# Fitting an antibody to ribosomal protein uL29

How does a binder grip a surface crowded with charged side chains that are already well solvated by water? This site on large ribosomal subunit protein uL29, from Euryarchaeota, is mostly helical, with acidic and basic residues lying close together.

Target sequence: MGKFKLRPDEIREMTPEERREKLKELKAELLREMTSKSISGVPDNPGRVKEIKKNIARILTTEREEELRKIRETEKG

Starting antibody Fv: VH: QVQLQESGPGLVKPSQTLSLTCSFSGFPDPNRSYIMGWIRQPSGKGLEWLAHIWQRGRIRYNPSLKSRLTISKDTSKNQVSLKITSVTAADTAVYFCAHMYNGEFYYQYWGQGTLVTVSS VL: DIQMTQSTSSLSASVGDRVTITCRASQSIGISFNWYQQKPGKAVKLLIYYASILQSGVPSRFSGSGSGTDYTLTISSLQQEDFATYFCQQHYSPYPTFGQGTKLEIK

Predicted structure:
């Protein structure tokens, strides 16, 4: 399968509830991989750990960018 | 100038399909992706959301009505259409189209609405 | 599904009055909450988004507050043009829902 990458437009389509649920899913998956690493010293899938962390960061960054846009529009208006 | 205009049949018989069209133009941020929505209001009652369609083609329906709803768009004509199948008197309402920008969850621009009456 | 309740369906008030309209969500929705104004024969108008941010062009006599489950719209000094129906709306869930409306009538 191809890479699991959340794009900014896909994140902007999510409501707060959808983003919260997606973050919850990603954090639970990350915890499972980090637990496996603690036992064996290596995650079962190191590439997946990296992609999970990136998707969490993408959601949080996109939320911040949207907040900044709203602030800028309010200041001009 | 921003324009949204609904058009519909006015009167529809029970069990038929209700078809609506929204024509729109003039949004101030033309490079921003947008979402069009349909909301209806039965006489003397509140607003009920029906569907959203994203400029990029994503669709979301009200779950309680999804089996009867079809939303589509014609980007070249700046039009969005809604069909509701198997109508009853409960579908009598003023139908609004509305606009929001992707990532902003408020309907910034609304049409004036079009009344559709379902009656034999 | 998230129910939005406006406990008052109709209010009577006079020009110059301070008016408060309330809305309650059936669960916590933070600031994912908007106010709209509806007048007969006119397009619905966005007044306030994200609970408290005034839309451009809306008079400063309008204000909004609340987070969690309880929200208010306040008109500090009612004007003739403010007689309308006011709706609240949540956008916390993927399926937006509206309050049933509060009609503000001239006394």
């Amino acid at each position: 399968m191809g890479k699991f990458k959340l794009r900014p437009d896909e994140i902007r389509e999510m409501t707060p509830e959808e983003r919260r649920e997606k973050l919850k899913e990603l954090k639970a998956e990350l915890l499972r991989e980090m637990t496996s690493k603690s036992i064996s010293g290596v995650p079962d899938n190191p590439g997946r750990v990296k992609e999970i962390k990136k998707n969490i960061a993408r959601i949080l960054t996109t939320e911040r960018e949207e907040e900044l846009r709203k602030i800028r529009e309010t200041e001009k208006g | 100038q921003v324009q949204l205009q609904e058009s519909g049949p006015g009167l529809v018989k029970p069990s038929q399909t209700l078809s609506l069209t929204c024509s729109f133009s003039g949004f101030p941020d033309p490079n921003r992706s947008y979402i069009m929505g349909w909301i209806r209001q039965p006489s003397g009652k509140g607003l009920e959301w029906l569907a959203h369609i994203w400029q990029r083609g994503r669709i979301r329906y009200n779950p309680s009505l999804k089996s009867r709803l079809t939303i589509s768009k014609d980007t070249s004509k700046n039009q969005v259409s809604l069909k509701i199948t198997s109508v009853t008197a409960a579908d009598t309402a003023v139908y609004f189209c509305a606009h929001m920008y992707n990532g902003e969850f408020y309907y910034q621009y609304w049409g004036q609405g079009t009344l559709v009456t379902v009656s034999s | 599904d998230i129910q939005m309740t406006q406990s008052t369906s109709s209010l009577s008030a006079s020009v110059g009055d301070r008016v408060t309209i309330t809305c309650r969500a059936s669960q916590s929705i933070g600031i994912s909450f908007n106010w709209y104004q509806q007048k007969p024969g006119k397009a619905v108008k966005l007044l306030i988004y994200y609970a408290s941010i005034l839309q451009s062009g809306v008079p400063s006599r309008f204000s909004g507050s609340g987070s969690g489950t309880d929200y208010t719209l306040t008109i500090s000094s009612l004007q003739q043009e403010d007689f309308a129906t006011y709706f609240c709306q949540q956008h916390y869930s993927p399926y937006p829902t509206f309050g049933q409306g509060t009609k503000l009538e001239i006394k």

HC and LC mark the antibody's heavy and light chains, each numbered sequentially. All structures and binding outcomes here are computed, not measured. Each mutant is built on and compared with the baseline, the best design so far.

## 1. HC R58S

Q: Would you expect HC R58S to destabilise the complex?

A: Yes, the complex is likely destabilised. HC R58, in CDR-H2, forms a salt bridge with target E13. Serine has neither arginine's charge nor its reach, and the mutant cannot be placed reliably on the target.

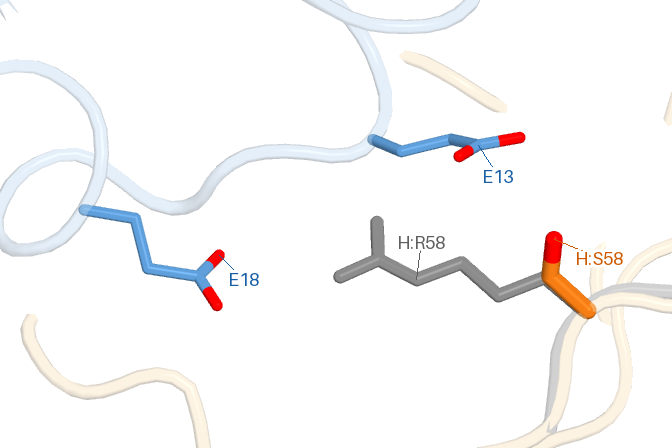
HC R58S overlaid on the baseline pose, with the old side chain gray, the new one orange, and target E13 and E18 blue. Here and below, any dashes link polar atoms that lie close in one sampled model; some don't hold up in repeat predictions, and the text doesn't count them.

## 2. HC R58N

Q: Does HC R58N damage binding?

A: It does; predicted binding suffers. Asparagine can hydrogen-bond but cannot replace the salt bridge to target E13, and no dependable binding mode emerges.

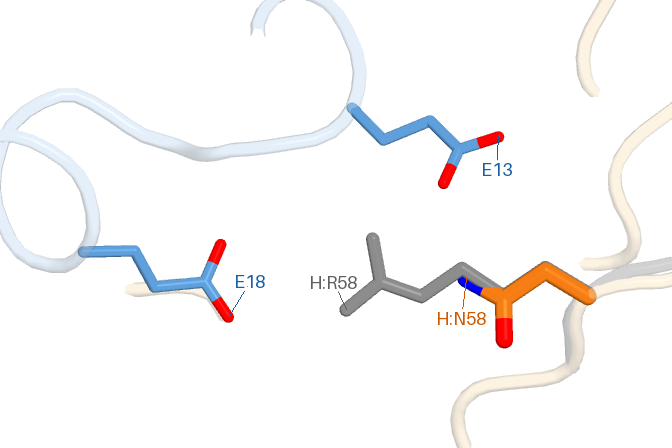
HC R58N overlaid on the baseline pose, near target E13 and E18.

## 3. HC N102P and HC F105Y

Q: Is the mutant with HC N102P and F105Y a stronger or weaker binder than the baseline?

A: Weaker, by prediction. In the baseline's CDR-H3, HC N102 rests against target R12 and HC F105 against target T15. The mutant's placement is uncertain, and this comparison cannot separate the two changes.

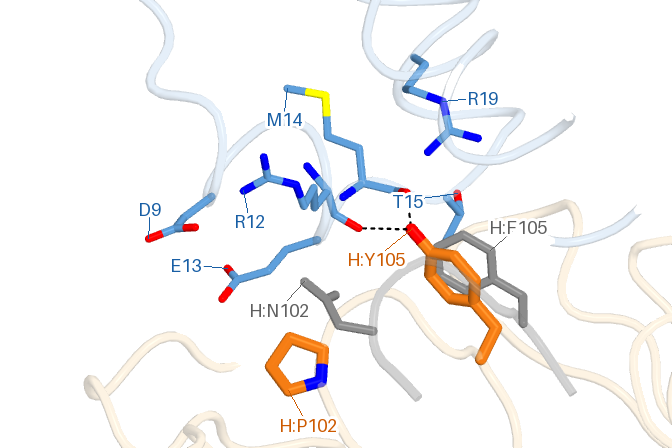
HC N102P and F105Y with target D9, R12, E13, M14, T15 and R19.

## 4. HC R58Q

Q: Could you say whether HC R58Q is likely to hurt the interaction?

A: Yes, it likely hurts. Glutamine is longer than serine or asparagine, yet again no convincing pose replaces the one bridged to target E13. The three neutral replacements suggest that positive charge matters here. The starting design remains the baseline.

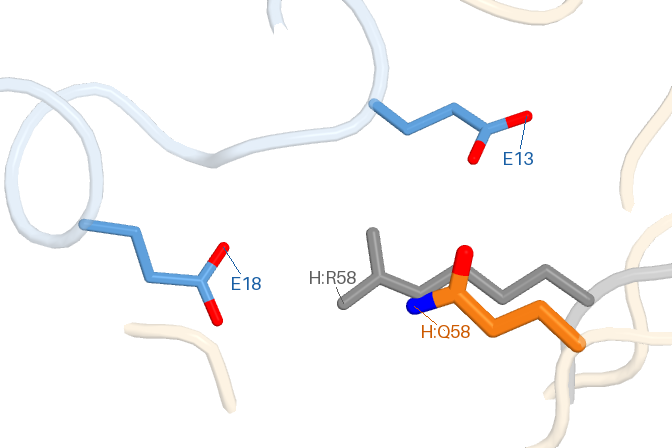
HC R58Q with target E13 and E18.

## 5. HC E104K

Q: Would you expect HC E104K to destabilise the complex?

A: No, the complex is likely stabilised. HC E104, in CDR-H3, sits near the similarly negative target E73. Lysine makes no lasting contact, so the gain probably comes from relieving repulsion. This mutant becomes the baseline.

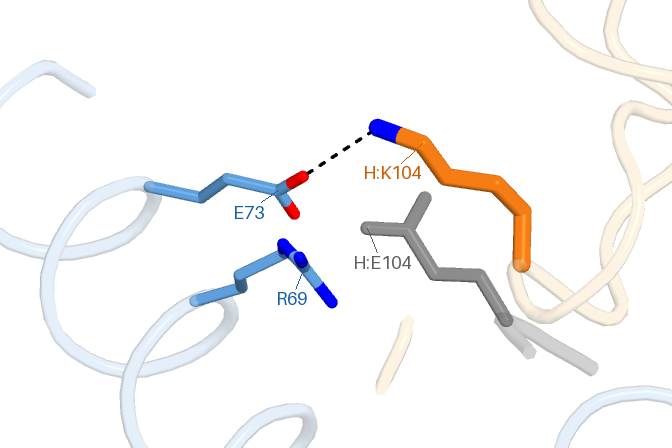
HC E104K with target R69 and E73.

## 6. HC N102P

Q: Does HC N102P alone damage binding?

A: It doesn't; predicted binding improves. In this baseline, asparagine hydrogen-bonds to the backbone of target D9. Proline instead lies against target E13, which loses its packing with HC W54 and its salt bridge with HC R58. The small side chain may fit better, or its ring may steady the loop. The change is carried forward.

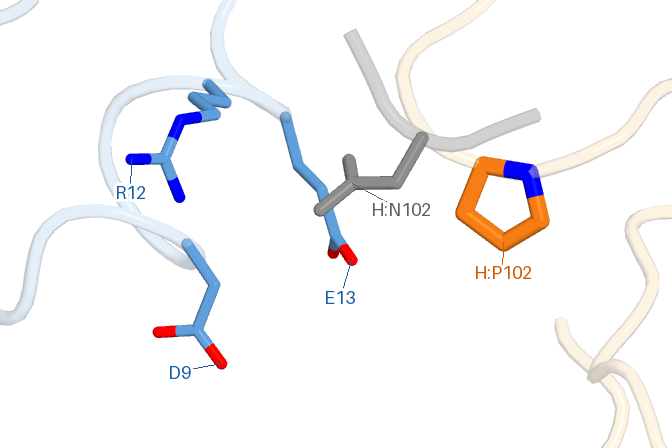
HC N102P with target D9, R12 and E13.

## 7. LC I31T and LC Y49W

Q: Do LC I31T and Y49W together make a stronger or weaker binder?

A: Neither; the mutant is predicted to be about on par. In CDR-L1, LC I31 packs against target K70, which threonine only grazes. At framework position LC 49, tryptophan trades tyrosine's hydrogen bond to target E73 for packing. HC R56 also gains a salt bridge to target E13. Gains and losses may cancel, and neither change is kept.

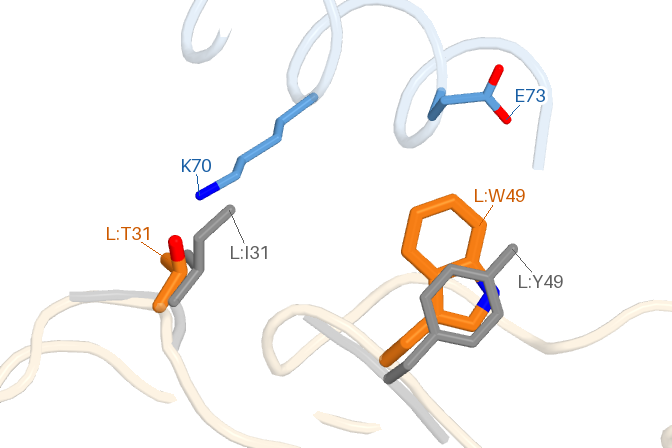
LC I31T and Y49W with target K70 and E73.

## 8. LC H91S

Q: Is LC H91S likely to hurt the interaction?

A: No, the interaction probably stays the same. At this CDR-L3 position, histidine and serine alike only brush target T15 and P16, so there seems little to lose. The baseline keeps histidine.

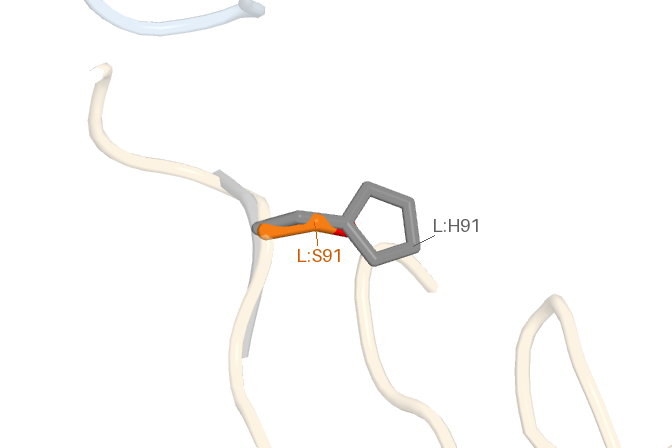
LC H91S, with no target residue near enough to draw.

## 9. HC F105D

Q: Would you expect HC F105D to destabilise the complex?

A: Yes, it is likely destabilised severely. HC F105 lies across target E13, M14 and T15, whereas the mutant finds no reliable pose. Aspartate removes the broad ring and plausibly brings repulsion to an acidic patch.

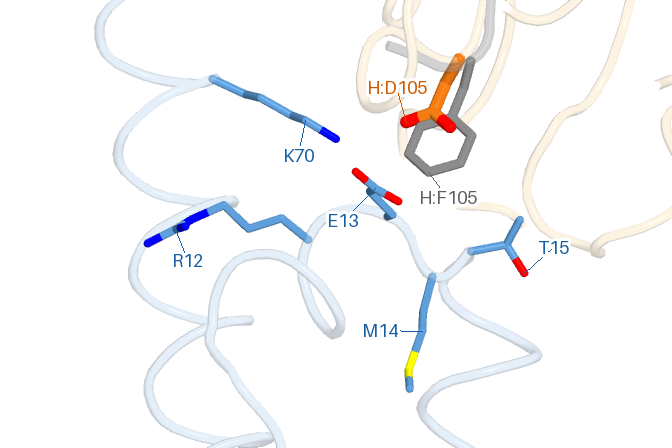
HC F105D overlaid on the baseline pose, near target R12, E13, M14, T15 and K70.

## 10. HC R60H

Q: Does HC R60H damage binding?

A: It does; predicted binding suffers greatly. HC R60, in CDR-H2, forms a salt bridge with target E18. Histidine, shorter and mostly neutral, probably cannot sustain that pairing, and the mutant has no trustworthy placement.

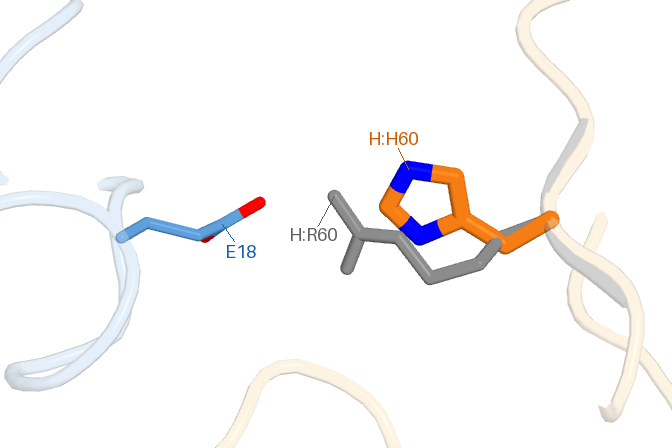
HC R60H overlaid on the baseline pose, near target E18.

## 11. LC F33L

Q: Is LC F33L a stronger or weaker binder than the baseline?

A: Weaker, as modelled. Neither side chain at this CDR-L1 position steadily touches the target, so direct contacts do not explain the result. The pose changes, hinting that phenylalanine supports the binding loops.

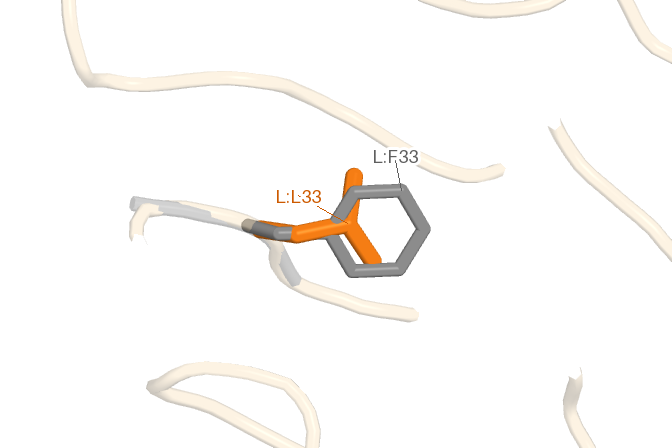
LC F33L, with the old binder overlaid on the new pose and no target residue near enough to draw.

## 12. HC F105P

Q: Could you say whether HC F105P is likely to hurt the interaction?

A: Yes, it likely hurts. The ring's packing against target E13, M14 and T15 disappears, proline finds no steady partner, and the antibody sits differently. Proline may also distort the loop.

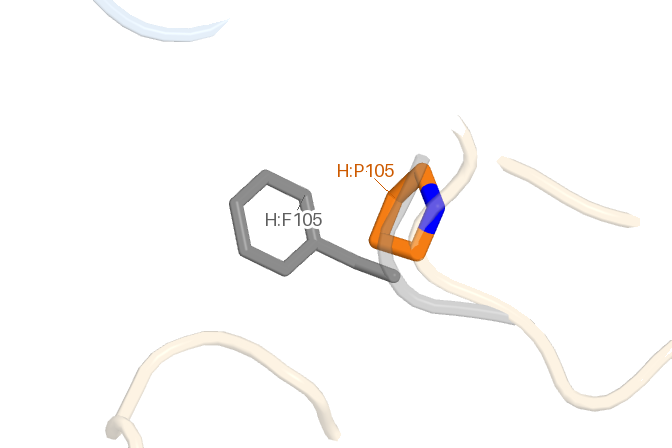
HC F105P, with the old binder overlaid on the new pose and no target residue within drawing range.

## 13. HC P102R

Q: Would you expect HC P102R to destabilise the complex?

A: Yes, it is likely destabilised. Arginine keeps proline's packing against target E13 and adds salt bridges to target D9 and E13, but HC R58 loses the bridge it makes to target E18 in the baseline. The new pairs may not repay that loss and the cost of immobilising a long side chain.

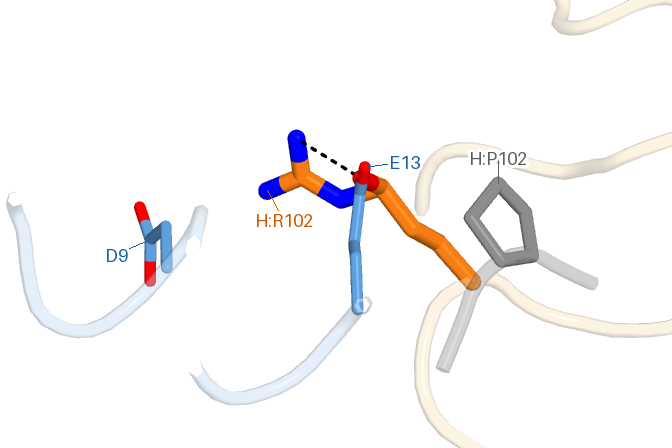
HC P102R with target D9 and E13.

## 14. HC F105Y

Q: Does HC F105Y alone damage binding?

A: It does; predicted binding falls sharply. Tyrosine still packs against target E13 and T15 and adds a hydrogen bond to the E13 backbone, but leaves target M14. Elsewhere, LC I31 leaves target K70, while HC W54 and R56 gain polar contacts with target E13, and HC K104 pairs with target E73. These contacts do not explain so large a drop; partly burying the hydroxyl may be costly.

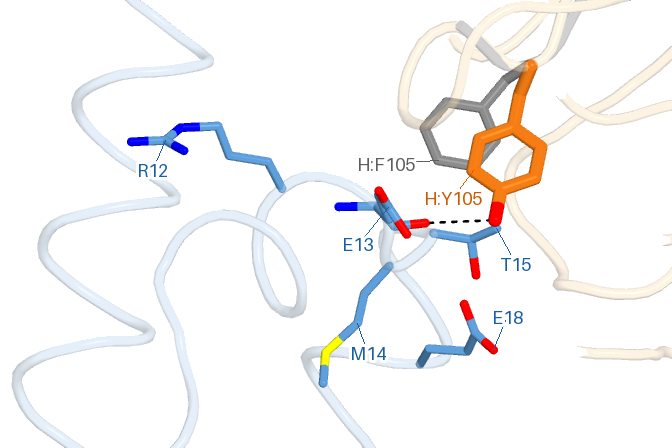
HC F105Y with target R12, E13, M14, T15 and E18.

## 15. HC F105L

Q: Is HC F105L a stronger or weaker binder than the baseline?

A: It is predicted to be weaker. Leucine touches target T15 and P16, giving up E13 and M14. HC K104 gains a salt bridge to target E73, while LC I53 loses its packing against target T74. Hydrophobicity alone apparently cannot replace the flat ring.

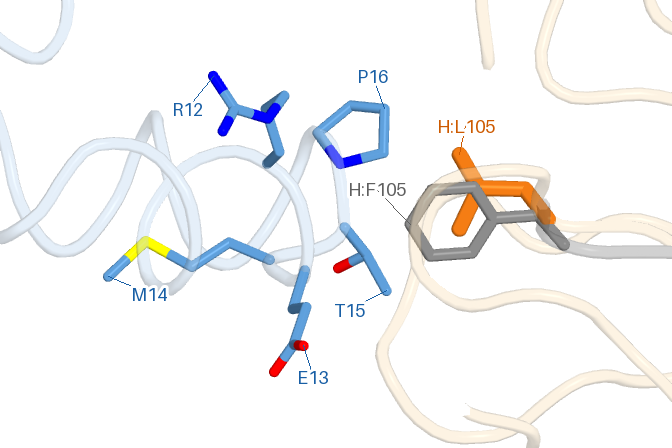
HC F105L with target R12 through P16.

## 16. LC S93R

Q: Is LC S93R likely to hurt the interaction?

A: Yes, it likely hurts badly. LC S93, in CDR-L3, hydrogen-bonds to target E17. Arginine offers a complementary charge, yet no credible pose results, perhaps because it is too bulky here.

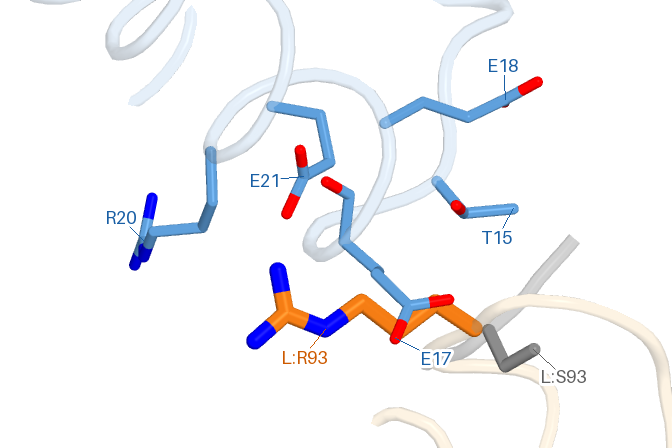
LC S93R overlaid on the baseline pose, near target T15, E17, E18, R20 and E21.

## 17. HC P102A and LC I31D

Q: Would you expect HC P102A with LC I31D to destabilise the complex?

A: No, it is likely stabilised. Alanine preserves proline's packing against target E13. Aspartate keeps isoleucine's packing against target K70 and adds a salt bridge to it, despite the nearby negative target E67. HC W54 gains a hydrogen bond to target E13, while LC I53 leaves target E73 and T74. The new charge pair may help, but neither change is tested alone. Both enter the baseline.

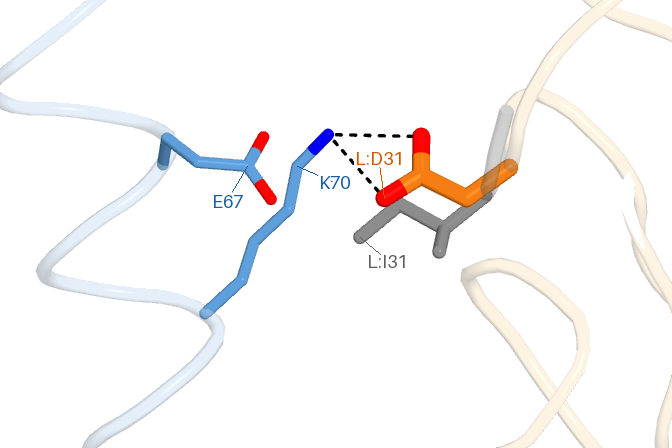
LC I31D with target E67 and K70.

## 18. HC K104E

Q: Does HC K104E damage binding?

A: It does; predicted binding suffers greatly. Lysine only skims target E73. With glutamate the pose shifts, giving a salt bridge to target K22 but a like-charge neighbour in target E25. As in the starting design, an acid here meets another acid, which probably counts against it. Lysine stays.

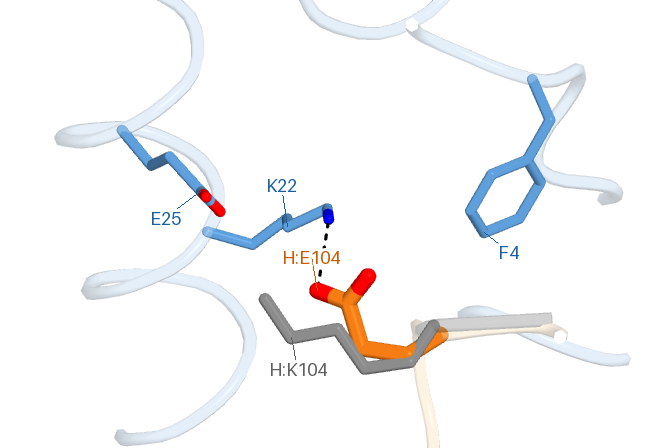
HC K104E, with the old binder overlaid on the new pose, near target F4, K22 and E25.

## What this target wants

The best design is mutant 17, carrying HC N102A, HC E104K and LC I31D relative to the start. It is predicted to bind far better than the starting antibody, with moderate confidence in the modelled interface.

Final sequence: VH: QVQLQESGPGLVKPSQTLSLTCSFSGFPDPNRSYIMGWIRQPSGKGLEWLAHIWQRGRIRYNPSLKSRLTISKDTSKNQVSLKITSVTAADTAVYFCAHMYAGKFYYQYWGQGTLVTVSS VL: DIQMTQSTSSLSASVGDRVTITCRASQSIGDSFNWYQQKPGKAVKLLIYYASILQSGVPSRFSGSGSGTDYTLTISSLQQEDFATYFCQQHYSPYPTFGQGTKLEIK

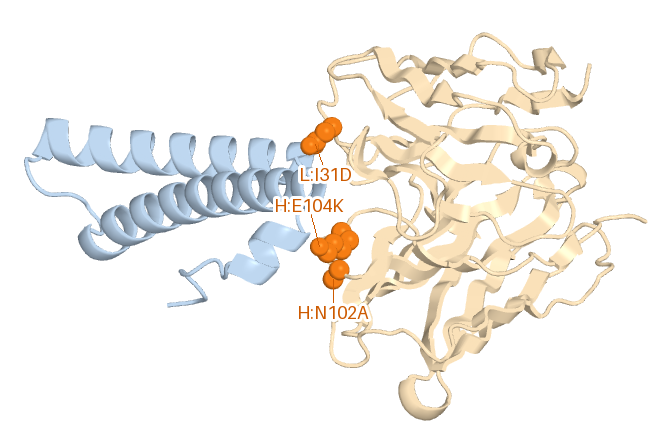
The final complex, with the target pale blue, the binder pale orange and side chains that differ from the start as orange spheres.

The predictions favor arginines at HC 58 and 60, facing target E18, and phenylalanine at HC 105, lying across target E13, M14 and T15. They favor a compact residue at HC 102 beside target E13, which also hydrogen-bonds to HC W54, and lysine over glutamate at HC 104.

On the light chain, they favor keeping the small, polar LC S93 and the aromatic LC F33. In the preferred model, LC D31 and Y50 meet target K70, and LC Y49 hydrogen-bonds to target E73. LC Y92 and P94, never varied, cover target T15 through E18, with LC Y92 also reaching target R20.

The predictions argue against neutralising HC 58 or 60, replacing HC F105 even with tyrosine, and putting arginine at HC 102 or LC 93 merely because acids lie nearby.